# Substitutions in a minibinder against a HicB-like antitoxin

Our target is the HicB-like antitoxin of toxin-antitoxin system domain-containing protein from the Terrabacteria group.

Target sequence: MTADERGHYSMVIEWEPQDRIFVVTVPELPGCRSHGETYEEALRQGREVIDLWLDAARDWGTPIPPPRYFDLGDDRAHTLSTPGAAPVGVQ

Starting binder: SEEEALERILRRLRRNLRPGSAVENIAVSQIEDLMRLRRLKSKIRAIKIIIRRFKKLVKHAASEEEAEAIREAIEELKELLEELEAQQ

This is the structural model for those sequences.
Amino acid sequence: MTADERGHYSMVIEWEPQDRIFVVTVPELPGCRSHGETYEEALRQGREVIDLWLDAARDWGTPIPPPRYFDLGDDRAHTLSTPGAAPVGVQ
Amino acid sequence: SEEEALERILRRLRRNLRPGSAVENIAVSQIEDLMRLRRLKSKIRAIKIIIRRFKKLVKHAASEEEAEAIREAIEELKELLEELEAQQ
């Protein structure tokens, strides 16, 4: 699968402190995740797991969600995604 | 069968890895991804990738019990890879 066929899917790379590992998830693609010991490794693994997810979707004929594109309005979504009513994060 | 081998791997991982840990979640999701593939070439590519990922994941196991469960999964995936490559 070429880079163009991977589309422009989002990747979120987060540190998981208990297992001391970077976790990459792809918000548009349910269950699409991998890991890495560095940001760079997690990014590389994310690209590979997107390929696998898309292959599985094509094999089953499952609708492929479109990529989420950058939107200036998304800044508020990041602030509001943490549970709790106030802007102060609750973890 | 291949499906039976993957189901056995999945059961062993769920039994032996800390429930809810990132290690468990990553390992299980990658076997489930593999189970969804149908085409032989896609399966072969995925198994090679997952073996490489599991080798790195072993380093993050919280116990020898967890590390051994991941190593056993690697060995079973290698056996499955050889079987599938013979079909190619």

Every structure and outcome here comes from a computer prediction, and none has been confirmed by experiment.

## Round 1: A22E+R38Y

We begin with two substitutions. A22, in the binder's second helix, sits against target E16 and D19, while R38, in the following loop, lies on target D59 and W60 and hydrogen-bonds to D59. After A22E+R38Y, the binder shows a predicted loss in affinity relative to the reference, our best design so far, which for now is the starting sequence.

The variant finds no reliable pose. A glutamate beside two target acids may be repelled, but we cannot separate that from the tyrosine's effect.

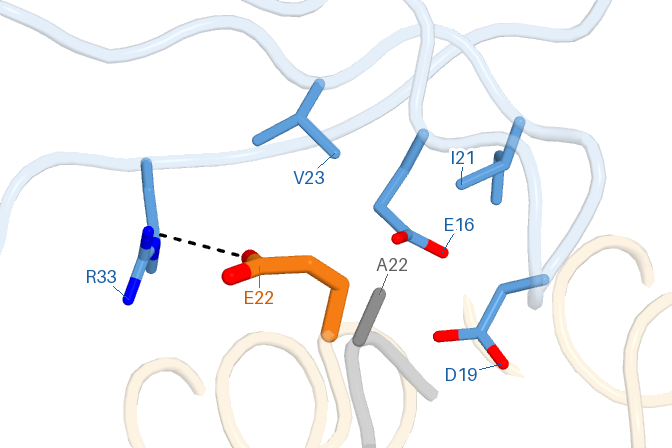
A22E beside target E16, D19 and I21, with the old side chain gray, the new one orange and target residues blue. Throughout, dashed lines are the polar contacts of just the one model drawn; the text goes by what most predictions agree on, which may be fewer bonds.

## Round 2: L37F

Binder L37, also in that loop, rests on D55 and A56 of a target helix. The L37F variant, set against the reference, is predicted to be a weaker binder.

It docks differently, with the phenylalanine against target I21 on a strand. Perhaps the rigid ring does not fit where the leucine sat.

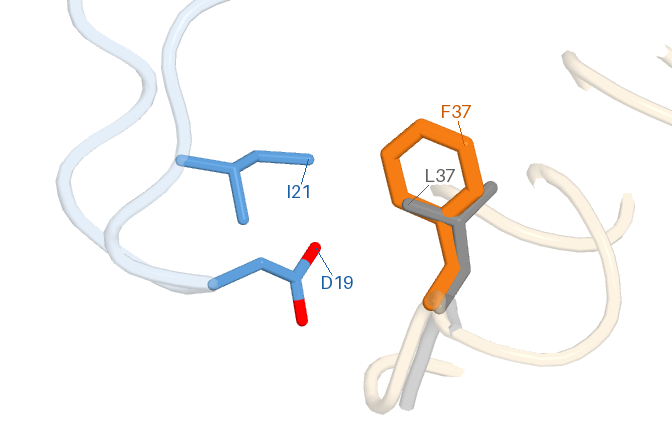
L37F near target D19 and I21, with the old binder laid onto the new pose.

## Round 3: L37M

Now the same leucine, on target D55 and A56, becomes methionine. When introduced into this binder, L37M has essentially no effect on modelled binding, so the leucine stays.

Methionine touches target L52 and A56, and some hydrogen bonds elsewhere shift or disappear. The site seems to accept a flexible hydrophobic chain more readily than a ring.

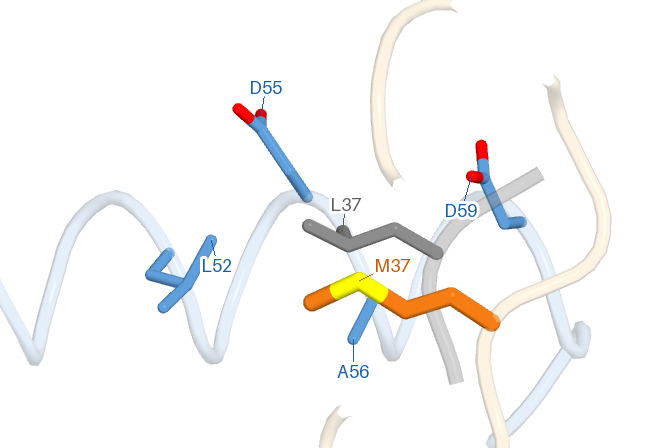
L37M with target L52, D55, A56 and D59.

## Round 4: V23A

The binder's V23, in helix 2, leans on target D19 and hydrogen-bonds to it through the backbone. With V23A, the binder is predicted to hold the target far less firmly.

No dependable pose emerges. Alanine could make the same backbone bond, so the valine side chain probably matters, either by covering D19 or by steadying this end of the helix.

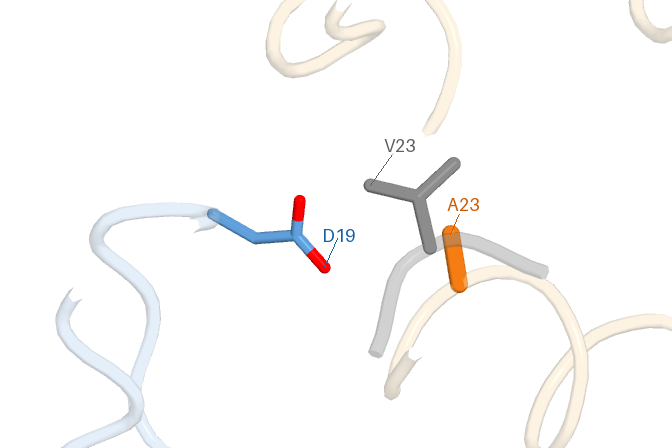
V23A beside target D19.

## Round 5: A22Y+R53T

Here we pair binder A22, next to target E16 and D19, with R53 in helix 3, which contacts target H35 and Q45 and forms a salt bridge with E48. After A22Y+R53T, the binder shows a computed loss in affinity.

The variant cannot be placed with confidence. Tyrosine may crowd the alanine's site, and threonine is a poor helix former, so either could be responsible.

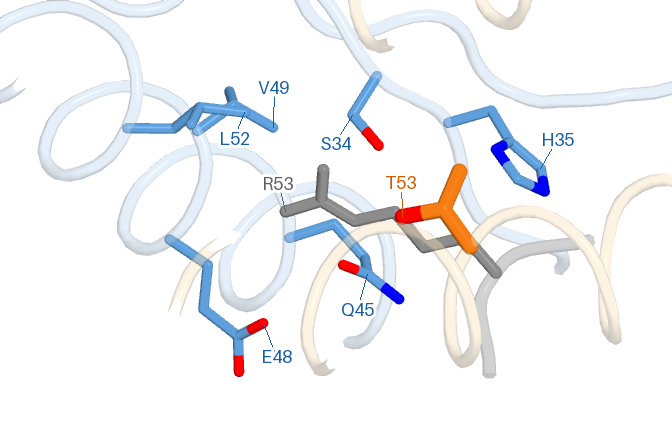
R53T with target H35, Q45, E48 and their neighbours.

## Round 6: R38Y+R52K

Binder R38 lies on target D59 and W60, and binder R52, in helix 3, pairs with target E48. The R38Y+R52K variant is expected to be a weaker binder than the reference.

Tyrosine preserves the packing but drops the hydrogen bond to D59's backbone, and lysine finds no lasting partner. Keeping the positive charge may not be enough without arginine's reach, though both positions lose something.

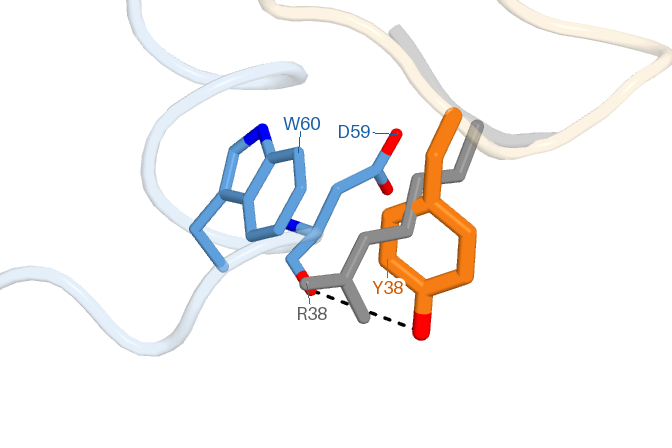
R38Y against target D59 and W60.

## Round 7: R36I+R39L

At the end of helix 2, the backbone of binder R36 bonds to target W60. Nearby, loop residue R39 forms a salt bridge with target D59. Introduced together, R36I+R39L impair predicted binding.

The backbone bonds survive and isoleucine adds packing against W60, but leucine cannot pair with D59's charge. That missing salt bridge is a plausible cost.

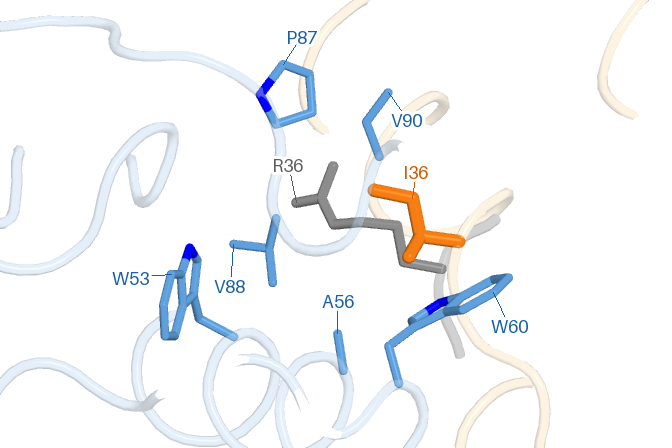
R36I among target residues including W53, A56 and W60.

## Round 8: S29D+R53S

S29, in binder helix 2, touches target R33, while binder R53 spans target H35, Q45 and E48. With S29D+R53S, the binder is modelled as holding the target far more firmly, and this becomes our reference.

Aspartate forms a salt bridge with R33 and touches target G31. Serine gives up the E48 bridge but hydrogen-bonds to H35. Binder I26 and Q30 also gain contacts with the target's strands. Complementary charge and reduced bulk may let the helices settle there, but neither substitution can take the credit alone.

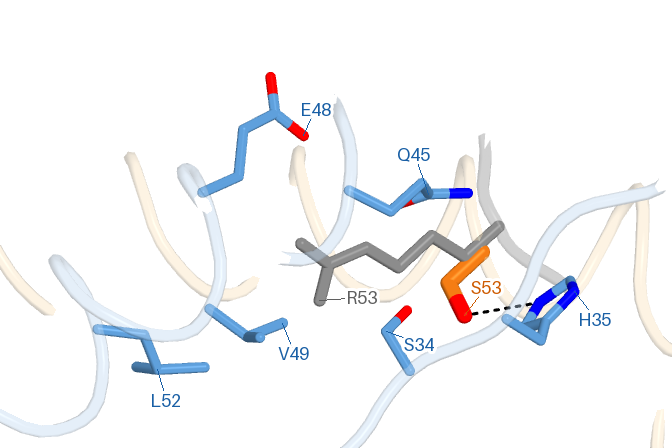
R53S with target S34, H35, Q45 and E48.

## Round 9: I26V

Binder I26, in helix 2, now lies across the target's V23, R33, S34 and H35. After I26V, the binder shows a predicted gain in affinity over the reference, and we carry the valine forward.

Valine lets go of target V23 but keeps the rest, and binder A22 now reaches target I21. A slightly smaller branched side chain probably lets the helix sit more comfortably on the strands.

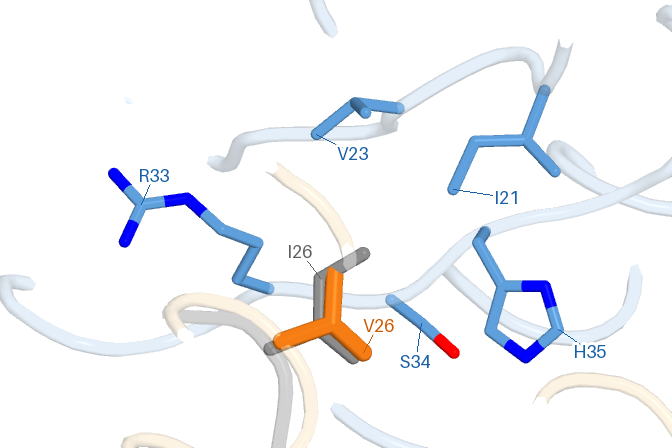
I26V over target I21, V23, R33, S34 and H35.

## Round 10: A22V+R52Y

Binder A22 is now tucked against target E16, D19 and I21, and binder R52 still pairs with target E48. The A22V+R52Y variant, set against the reference, is a far weaker binder in the prediction.

We get no trustworthy pose. Every larger residue tried at 22 has gone this way, which suggests a tight space. Yet each came with a second substitution, and here tyrosine also removes the charge facing E48.

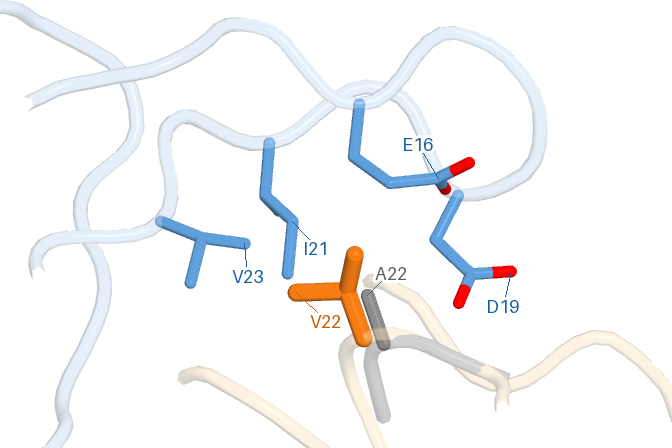
A22V near target E16, D19, I21 and V23, with the variant laid onto the earlier design's pose.

## Round 11: H60K

In helix 3, binder H60 hydrogen-bonds to target E37 and to the backbone of D19 and R20, while touching I21. When introduced into this binder, H60K impairs computed binding.

Lysine keeps the packing and the R20 bond but loses the bonds to D19 and E37. A positive charge near E37 might sound attractive, but histidine's compact ring apparently places its hydrogen-bonding groups better.

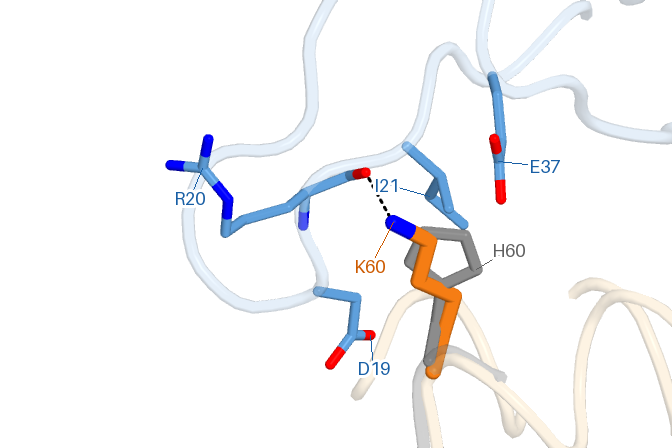
H60K with target D19, R20, I21 and E37.

## Round 12: R36Y+L57E

Binder R36 meets target A56 and W60, and L57, in binder helix 3, covers target H35. With R36Y+L57E, the binder is expected to hold the target much less firmly.

The pose is too uncertain to read. Putting a charge where leucine covered a ring could be costly, though the tyrosine may contribute too.

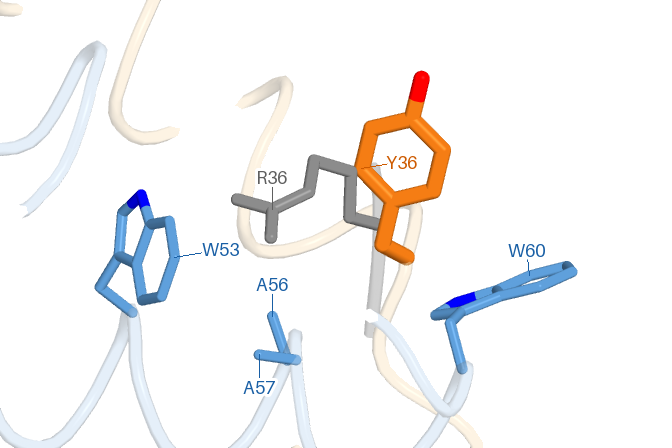
R36Y near target W53, A56, A57 and W60.

## Round 13: S53W

We return to binder position 53, where serine hydrogen-bonds to target H35. After S53W, the binder shows a loss in predicted affinity relative to the reference.

Tryptophan itself is well connected, touching target H35, Q45, E48 and V49. But elsewhere binder V26, R45 and I50 lose their packing on target R33, D51 and L52, respectively. A large side chain may be gaining its own contacts while propping its neighbours away.

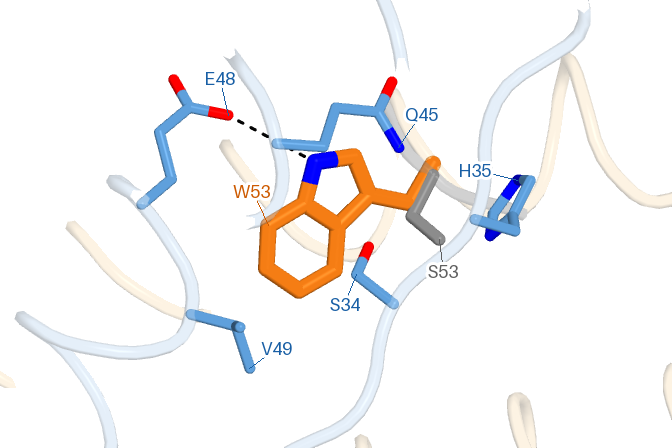
S53W among target S34, H35, Q45, E48 and V49.

## Round 14: D29Q+R45Y

Binder D29 pairs with target R33, and R45, in binder helix 3, pairs with target D51. The D29Q+R45Y variant is computed to be a much weaker binder than the reference.

Glutamine still touches target G31 and R33, and tyrosine moves onto target L52, but the salt bridges are gone. Their combined loss may explain the drop, as may the ring's bulk.

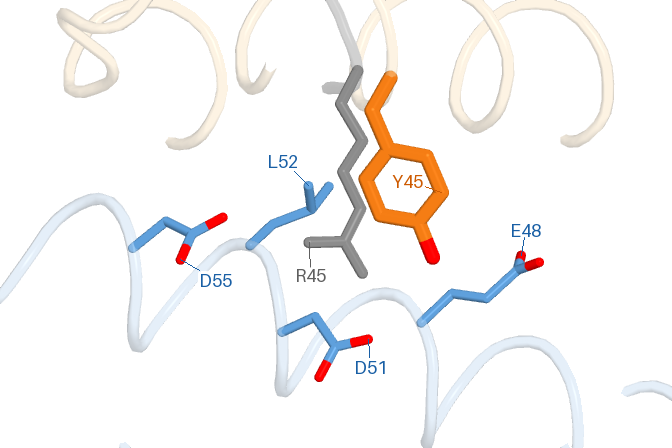
R45Y beside target E48, D51, L52 and D55.

## Round 15: Q30E+K56R

From helix 2, binder Q30 hydrogen-bonds to target S34 and the backbone of R33. From helix 3, K56 forms a salt bridge with target E41. In this binder, Q30E+K56R impairs modelled binding.

Arginine keeps the bridge and adds a bond to target Q45, while glutamate loses the R33 backbone bond and several helix 2 contacts lapse. Glutamine can donate a hydrogen bond where charged glutamate cannot, a possible cause that this pair does not isolate.

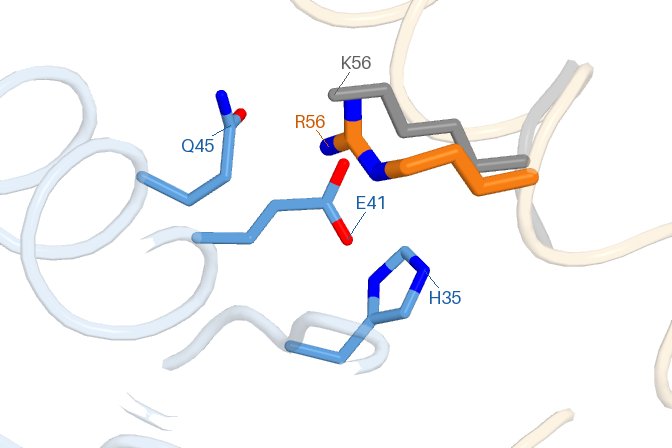
K56R with target H35, E41 and Q45.

## Round 16: N25E+D33L

Both positions lie in binder helix 2, where N25 only grazes target R33 and D33 sits against target L52. With N25E+D33L, the binder is predicted to hold the target far more firmly, and we have a new reference.

Glutamate still hardly meets R33. Leucine packs against target L52 and W53, binder I49 joins it on L52, and binder Q30 trades its bond to target S34 for one to Q45. Replacing a charge on a hydrophobic patch is the likelier explanation, although glutamate could attract R33 from a distance, and neither substitution is tested alone.

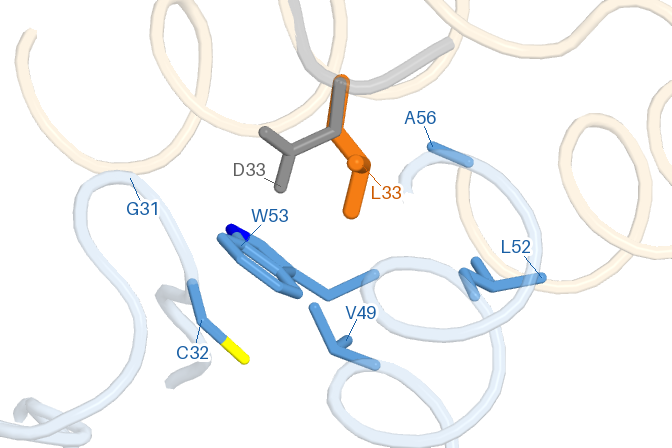
D33L among target residues including V49, L52, W53 and A56.

## Round 17: D29A+L57M

Binder D29 has its salt bridge to target R33, and binder L57 rests on target H35. After D29A+L57M, the binder shows approximate parity with the reference in predicted affinity, so we keep neither.

Alanine still touches R33, methionine still covers H35, and binder V26 regains target S34. The salt bridge therefore looks dispensable in this background, unless methionine compensates, which cautions us against crediting it for round 8.

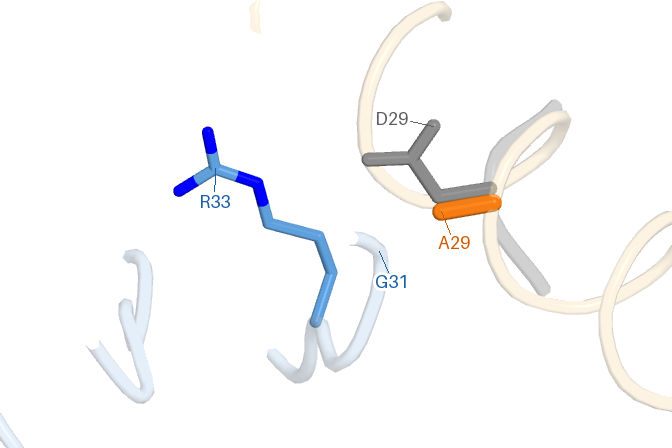
D29A beside target G31 and R33.

## What this target wants from a binder

Our best design is the one from round 16. It carries N25E+I26V+S29D+D33L+R53S, has a confidently modelled interface, and is predicted to bind far better than the starting binder.

Final binder: SEEEALERILRRLRRNLRPGSAVEEVAVDQIELLMRLRRLKSKIRAIKIIIRSFKKLVKHAASEEEAEAIREAIEELKELLEELEAQQ

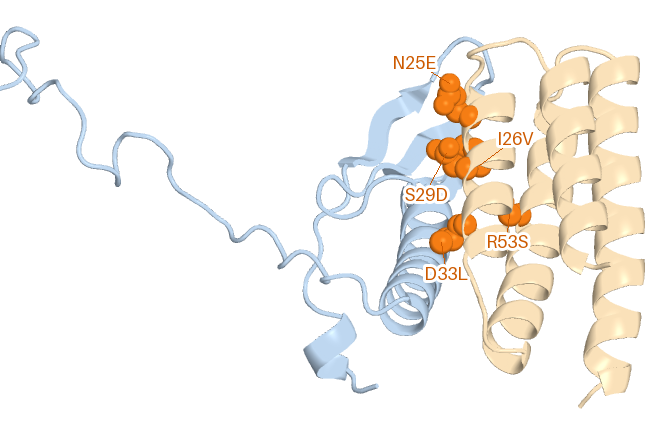
The whole final complex, with the target pale blue, the binder pale orange and side chains that differ from the start as orange spheres.

Along the target's strands and the D19 loop, the predictions favor compact binder side chains: alanine at 22, valine at 23 and 26, and serine at 53. They favor a hydrophobic residue at 33 against target L52 and W53, and leucine or methionine both at 37, on target A56, and at 57, on target H35.

Around that packing, they favor specific hydrogen bonds from binder Q30 and H60, and arginines at 38, 39 and 52 facing target D59 and E48. Aspartate at 29 suits target R33 but appears replaceable.

The predictions disfavor aromatic bulk at binder positions 37 and 53, alanine at 23 and lysine at 60. With less certainty, since the evidence comes from paired substitutions, they also argue against enlarging 22, placing acids at 30, 33 or 57, and replacing the arginines that face the target's acidic helix.